Side-chain substitutions in a minibinder against a Panacea domain-containing protein

The target was a Panacea domain-containing protein from Catenibacterium, with the sequence: MSNLQELFVLSDKMRQVIAYLFKGLNEVTPLMLQKLLYLIQGTSYALYDHPMFIEHSQAWVHGPVYPDVYHLFKQFSFNPIDDDRFVLFEELENTLSEEECHVIDLVIHTYGLYSTKVLETITHTQDPWISARKGYKGTVPSHEPIIEENIRNYFHTLDRQYDFSHREGIDHYIHDIIM

The starting design was a 70-residue minibinder: MTEKEKIKEEIEIVKKAIRIALEKIDILEKKRKKVKKDKGKAKKIQEKIDELTIIVTGLVEILLELRKQL

Predicted structure:
């Protein structure tokens, strides 16, 4: 499958979210992109009781991964995404709603300030990933889907405790769980 | 001191250990970025990151078990 064909496997909303992230971040690696997408989905459930996009993540060893997004960018490994695909995303017209942009901005300005390994560690403390990994030891690879209802319920619980509608609430959660 | 207070103290000790390990990983990731064109050096740094990642994974398991006791 060519790189252009891989781009069109993604839903319009996923492409729009990635484009927004590319504009809002100075640079992003493939692994960082995966963690931010998952946290955006969870934050969307927390604030608006609605998923950001239709794609479902899988419980990989290093945290949640969106396989179609992974395949699109895997050649960059630990390096920033910086080729013709990056340019194509930068040229996309923004069609996200005000609410959708709010979710992404919150994630960029909280979780986005931390390293990928910190974000991976956070996802390893969260029940949706843990539950999907049940029956797999440590580094055993798994492609088990992370159940969307579990993500929804878990992030609602976090929002009730920390108030995810504000940066301070998300920052408090991050410090409480890890920092 | 109550049992719950002891558990909370243990949680803070484990969180500190996780934070220290993550700070070491952050330093190594920055170092790896500086030598990304030297694949031999980048691989050796990645091996150190992988070792610390295993430690973090074990500490997270301990952290989660302690939190169940609260």

All structures were computed, and every effect described reflects how a predicted interface was rated, not a measurement.

The first mutant changed the binder's arginine 67 to isoleucine and was predicted to bind far worse than the starting design. Arg67, on the second helix, had formed a hydrogen bond to the backbone of target Asp176 and rested against Ile177. The mutant could not be placed reliably on the target. Isoleucine is shorter and has no side-chain hydrogen-bond donor, so losing the backbone bond was a plausible cause.

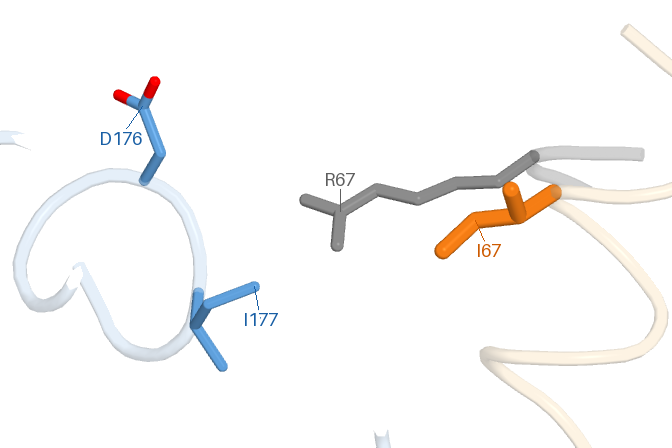
Arginine 67 to isoleucine near target Asp176 and Ile177, with the old side chain in gray, the new one in orange and target residues in blue. In every panel, a dashed line is a polar contact in that particular model; the text counts only contacts that most of the models share.

Changing arginine 67 to serine was also predicted to diminish binding greatly, and left the binder's position uncertain. Serine can donate a hydrogen bond, but it was probably too short to reach target Asp176 or cover Ile177.

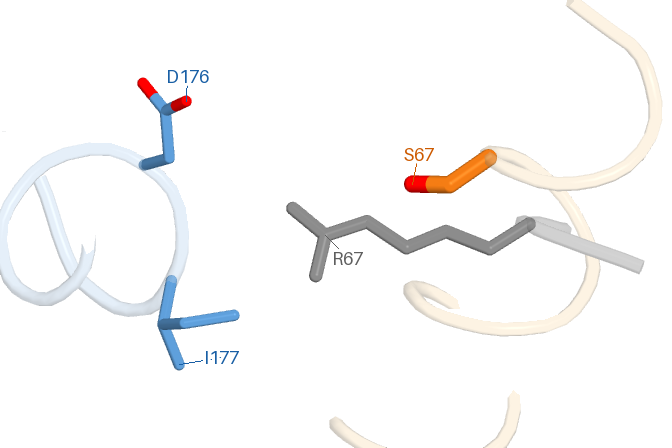
Arginine 67 to serine, beside target Asp176 and Ile177.

With glutamate 29 changed to asparagine, the binder was predicted to bind much worse. Glu29, on the first helix, had only grazed target Lys117, and the mutant gave no dependable complex. So faint a contact did not explain the result, although the negative charge may have mattered near that lysine.

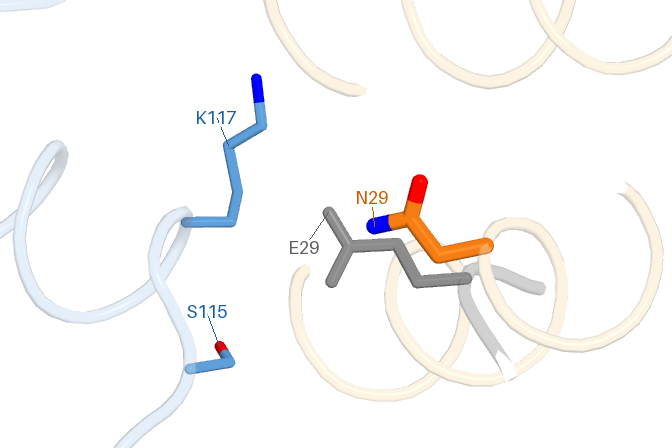
Glutamate 29 to asparagine, near target Ser115 and Lys117.

Substituting the binder's arginine 67 to glutamine was predicted to diminish binding sharply, again without a trustworthy placement. Glutamine is polar and fairly long, but it lacks the reach and charge of arginine, either of which may have been needed at the backbone of target Asp176.

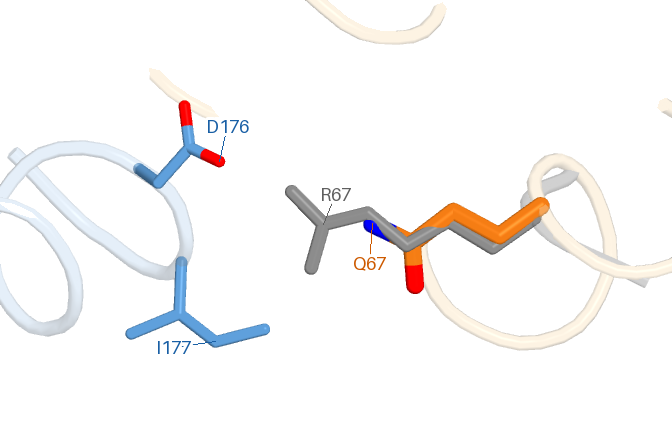
Arginine 67 to glutamine, overlaid on the earlier design's pose beside target Asp176 and Ile177.

The mutant with isoleucine 25 changed to tryptophan was predicted to bind worse. Both side chains lay against target Lys117 from the first helix, but with tryptophan the binder's Arg32 lost its contact with target Phe78. The larger ring gained no new partner and may have shifted this part of the helix.

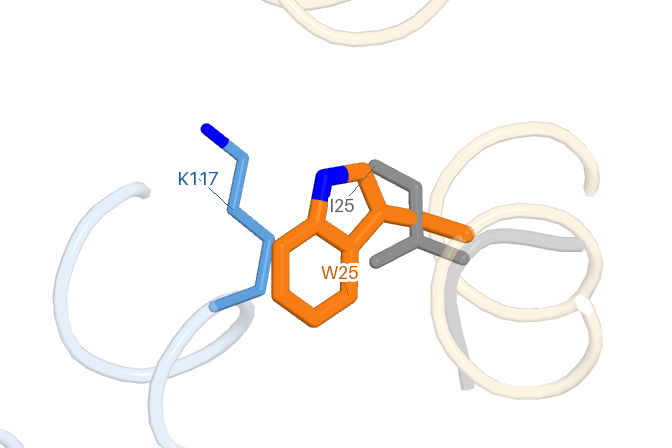
Isoleucine 25 to tryptophan, beside target Lys117.

Changing lysine 15 to arginine was predicted to diminish binding severely. From the first helix, Lys15 had donated a hydrogen bond to the backbone of target Asp176 and lain along Ile178. No reliable arrangement emerged with arginine. Since the positive charge was preserved, the site seemed to depend on shape as well, perhaps suiting lysine's compact tip better than a broad guanidinium group.

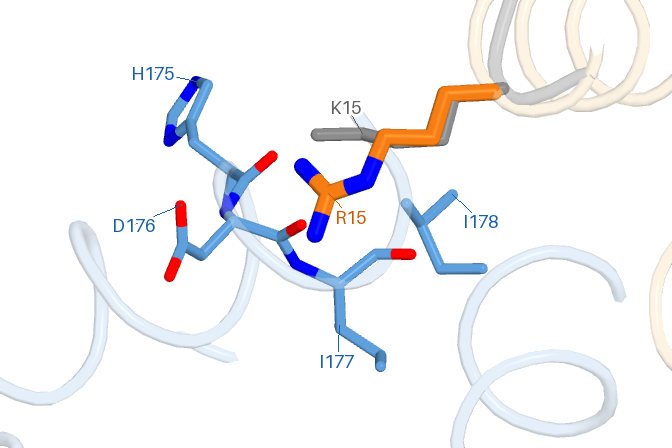
Lysine 15 to arginine, overlaid on the earlier design's pose beside target His175 to Ile178.

A change of lysine 15 to isoleucine likewise gave a binder predicted to bind far worse, with no well-defined position on the target. Isoleucine could in principle offer a nonpolar surface to target Ile178, but its side chain could not replace the hydrogen bond to Asp176.

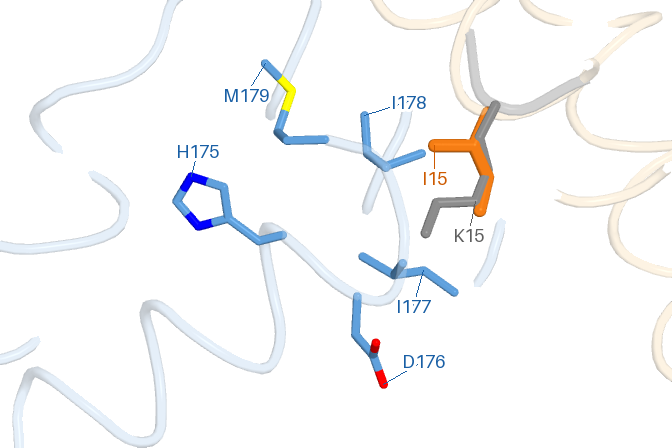
Lysine 15 to isoleucine, overlaid on the earlier design's pose beside target His175 to Met179.

When leucine 64 was changed to aspartate, the design was predicted to bind much worse. Leu64, on the second helix, had sat against target Thr125, and the mutant could not be positioned with any certainty. Aspartate probably both removed nonpolar contact and put a charge where it would be costly to shield from water.

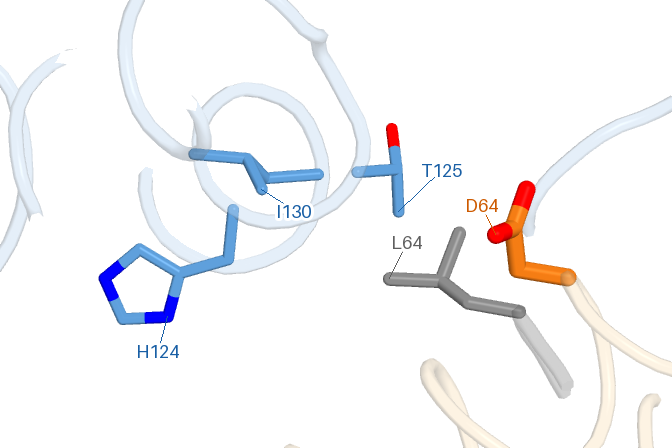
Leucine 64 to aspartate, near target His124, Thr125 and Ile130.

The substitution of lysine 36 to tyrosine was predicted to boost binding. Lys36, in the loop between the binder's helices, had only brushed target Asn79, and the tyrosine made no consistent contact with the target. The binder's Ile18 also lost its contact with target Ile178. These changes did not explain the gain, which may have come from an effect on the loop itself. This mutant became the best design so far, and Tyr36 was carried forward.

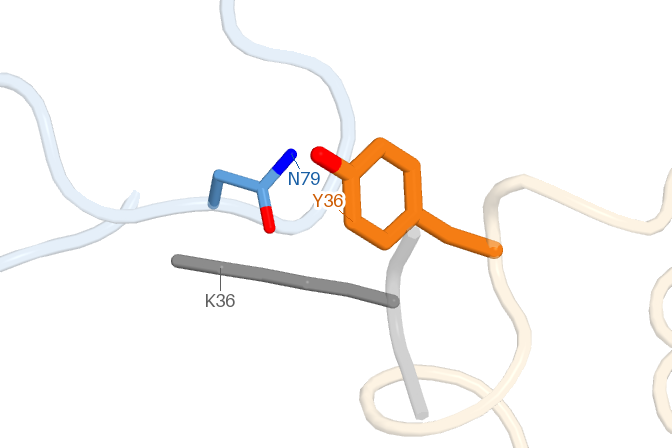
Lysine 36 to tyrosine, near target Asn79.

On this background, changing arginine 32 to tryptophan was predicted to diminish binding. Like the arginine, the tryptophan leaned on target Phe78 from the first helix, and the binder's Ile18 regained its contact with target Ile178. On the second helix, however, Val60 came away from target His124, and Arg67 lost a hydrogen bond it had been making to the backbone of target Ile177. Accommodating the rigid ring may have tilted the binder at that helix's expense.

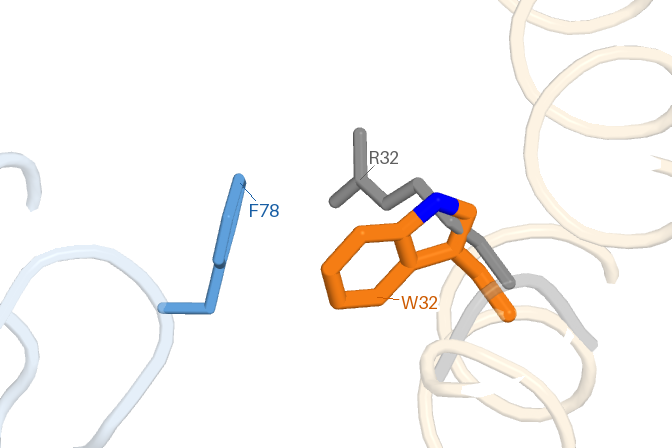
Arginine 32 to tryptophan, beside target Phe78.

The mutant carrying valine 60 to tyrosine was predicted to bind far worse than the best design so far. Val60 had fitted against target His124, whereas the mutant had no credible bound arrangement. The space between the binder's second helix and the target helix was probably too tight here for an aromatic ring.

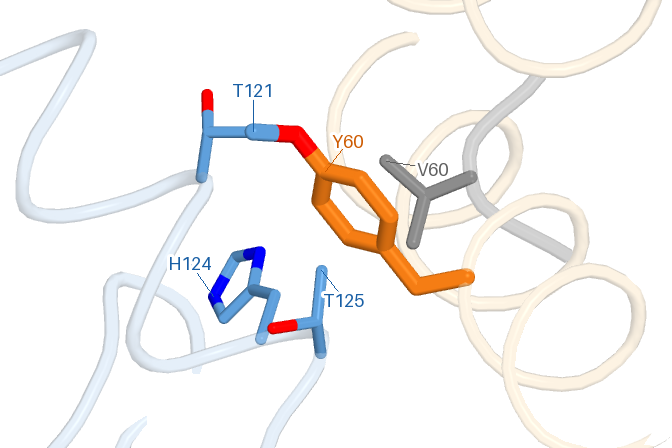
Valine 60 to tyrosine, near target Thr121, His124 and Thr125.

With arginine 19 changed to aspartate, the binder was predicted to bind worse. Arg19, on the first helix, had lain against target Met179 and hydrogen bonded to its backbone, while aspartate only skimmed Ile178 and Met179. The binder's Lys15 also lost a hydrogen bond to the backbone of target His175, although Thr53 gained one to target Lys117. A short, acidic side chain seemed poorly suited to holding this end of the target chain.

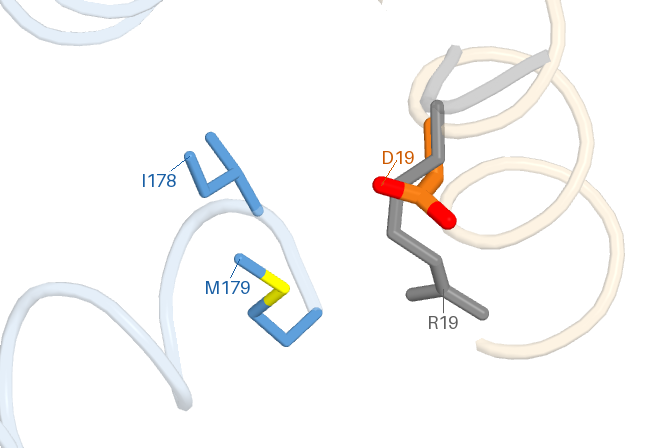
Arginine 19 to aspartate, beside target Ile178 and Met179.

Changing lysine 15 to glutamate was predicted to diminish binding greatly and left the complex unresolved. In the best design so far, Lys15 bonded to the backbones of target His175 and Asp176 and touched Ile178. Glutamate would present a negative charge to backbone oxygens that need a donor. Together with the arginine and isoleucine mutants, this suggested that both the chemistry and the shape of lysine mattered.

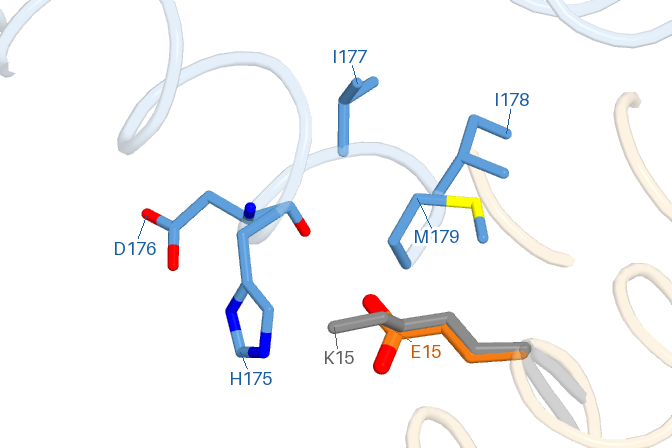
Lysine 15 to glutamate, overlaid on the earlier design's pose beside target His175 to Met179.

The mutant with threonine 57 changed to tyrosine was predicted to bind far better. Thr57, on the second helix, had scarcely reached target Gly138. The tyrosine formed hydrogen bonds to target His62 and Glu120 and nestled against Glu120, His124 and Thr139, while the binder's Thr53 gained a hydrogen bond to target Lys117. The ring appeared to fill space that threonine had left empty and to carry its hydroxyl out to polar partners. With Tyr36 and Tyr57, this became the best design so far and the basis for further mutants.

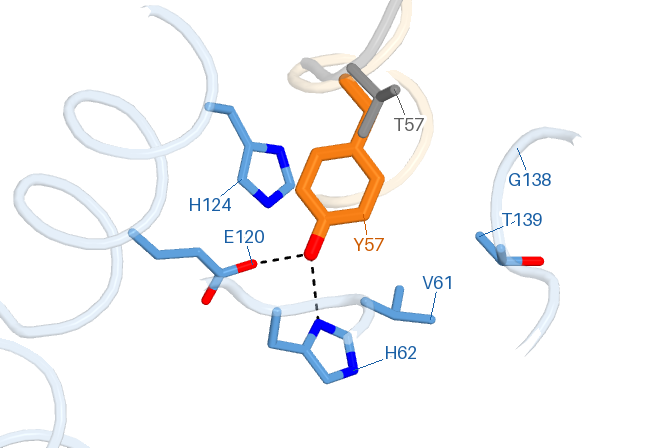
Threonine 57 to tyrosine, among target Val61, His62, Glu120, His124, Gly138 and Thr139.

Substituting lysine 34 to alanine left predicted binding essentially unchanged. Neither side chain at this first-helix position made lasting contact with the target, so there was probably little to gain or lose. Lys34 was retained.

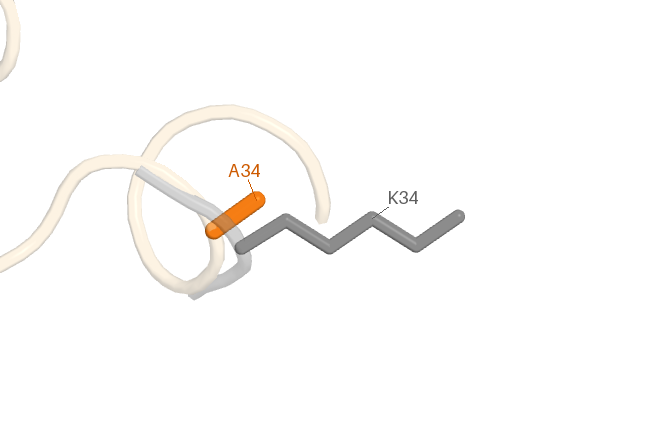
Lysine 34 to alanine, with no target residue close enough to be drawn.

Arginine 67 to isoleucine, now made in the presence of both tyrosines, was predicted to diminish binding. Arg67 had bonded to the backbones of target Asp176 and Ile177 and rested on Ile177, whereas isoleucine kept no steady contact. The binder's Lys15 also slipped off target Ile178, though Leu22 gained contact with target Thr121. The complex could be placed this time, perhaps because the improved interface held it together.

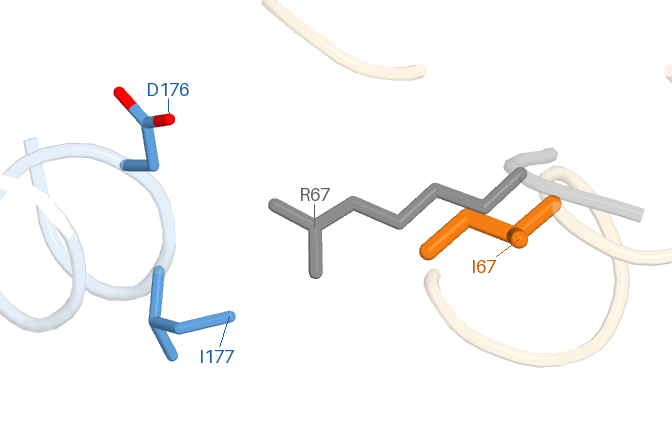
Arginine 67 to isoleucine in the design with both tyrosines, beside target Asp176 and Ile177.

The design with arginine 32 changed to glutamate was predicted to bind worse. The contact with target Phe78 disappeared, and glutamate found no other regular partner. Arginine can lay its long, positively charged side chain against an aromatic ring, which a shorter, acidic one does poorly. Given the tryptophan result, flexibility may also have counted.

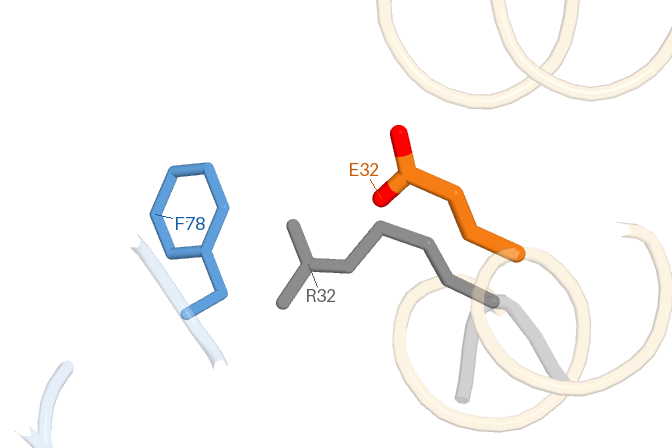
Arginine 32 to glutamate, beside target Phe78.

Changing arginine 67 to leucine was predicted to diminish binding greatly. Leucine kept none of the contacts with target Asp176 and Ile177, and the binder's Lys15 again lost target Ile178. New contacts arose between binder Leu22 and target Thr121, binder Tyr57 and target Val61, and binder Leu64 and target Ile130, but apparently could not replace the backbone hydrogen bonds. The contacts did not show why leucine cost more than isoleucine.

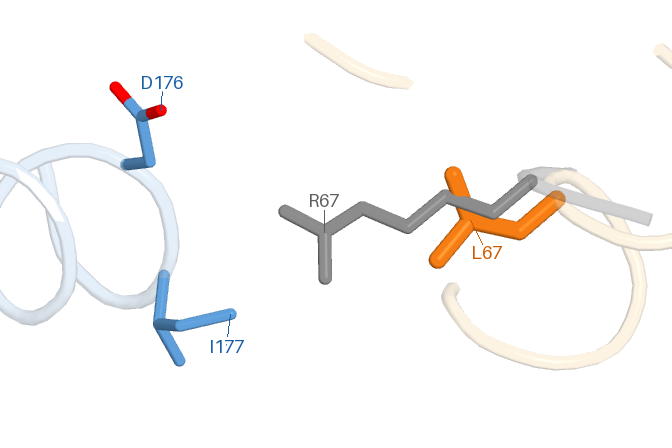
Arginine 67 to leucine, beside target Asp176 and Ile177.

The best design overall combined lysine 36 to tyrosine with threonine 57 to tyrosine. It was predicted to bind far better than the starting design, with a confidently modelled interface.

Its sequence was: MTEKEKIKEEIEIVKKAIRIALEKIDILEKKRKKVYKDKGKAKKIQEKIDELTIIVYGLVEILLELRKQL

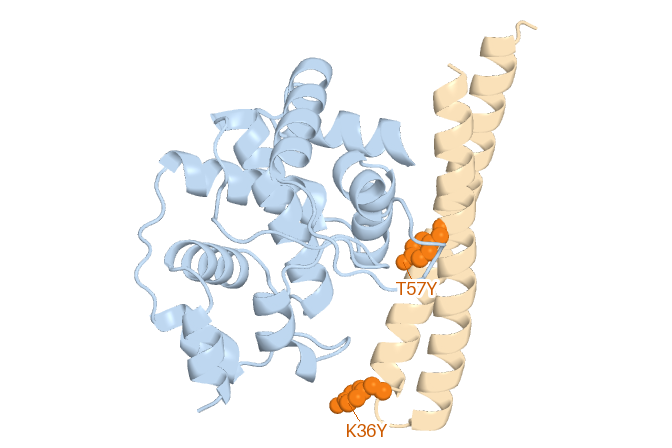
The final complex, with the target in pale blue, the binder in pale orange and the substituted Tyr36 and Tyr57 side chains as orange spheres.

Overall, the predictions favored a binder that held the target's C-terminal residues, Asp176 to Met179, with long, basic side chains able to donate hydrogen bonds to the backbone. Lys15, Arg19 and Arg67 filled this role, and every replacement tried at those positions, even arginine for lysine, was predicted to diminish binding. The largest predicted gain came from Tyr57, whose ring and hydroxyl suited the site around target His62, Glu120, His124 and Thr139. Tyr36 was also favored, without a clear structural reason.

Along the target helix, the predictions favored modestly sized aliphatic side chains, with binder Ile25 against Lys117, Val60 against His124 and Leu64 against Thr125. They also favored keeping binder Arg32 at target Phe78, and Glu29 despite its slight contact. The binder's Leu22, Thr53 and Val56, and the salt bridge from its Lys33 to target Glu27, completed the modelled interface but were not varied. The changes to avoid were large aromatic rings at binder positions 25, 32 and 60, acidic residues at 15, 19, 32 and 64, and shorter, uncharged side chains at 67.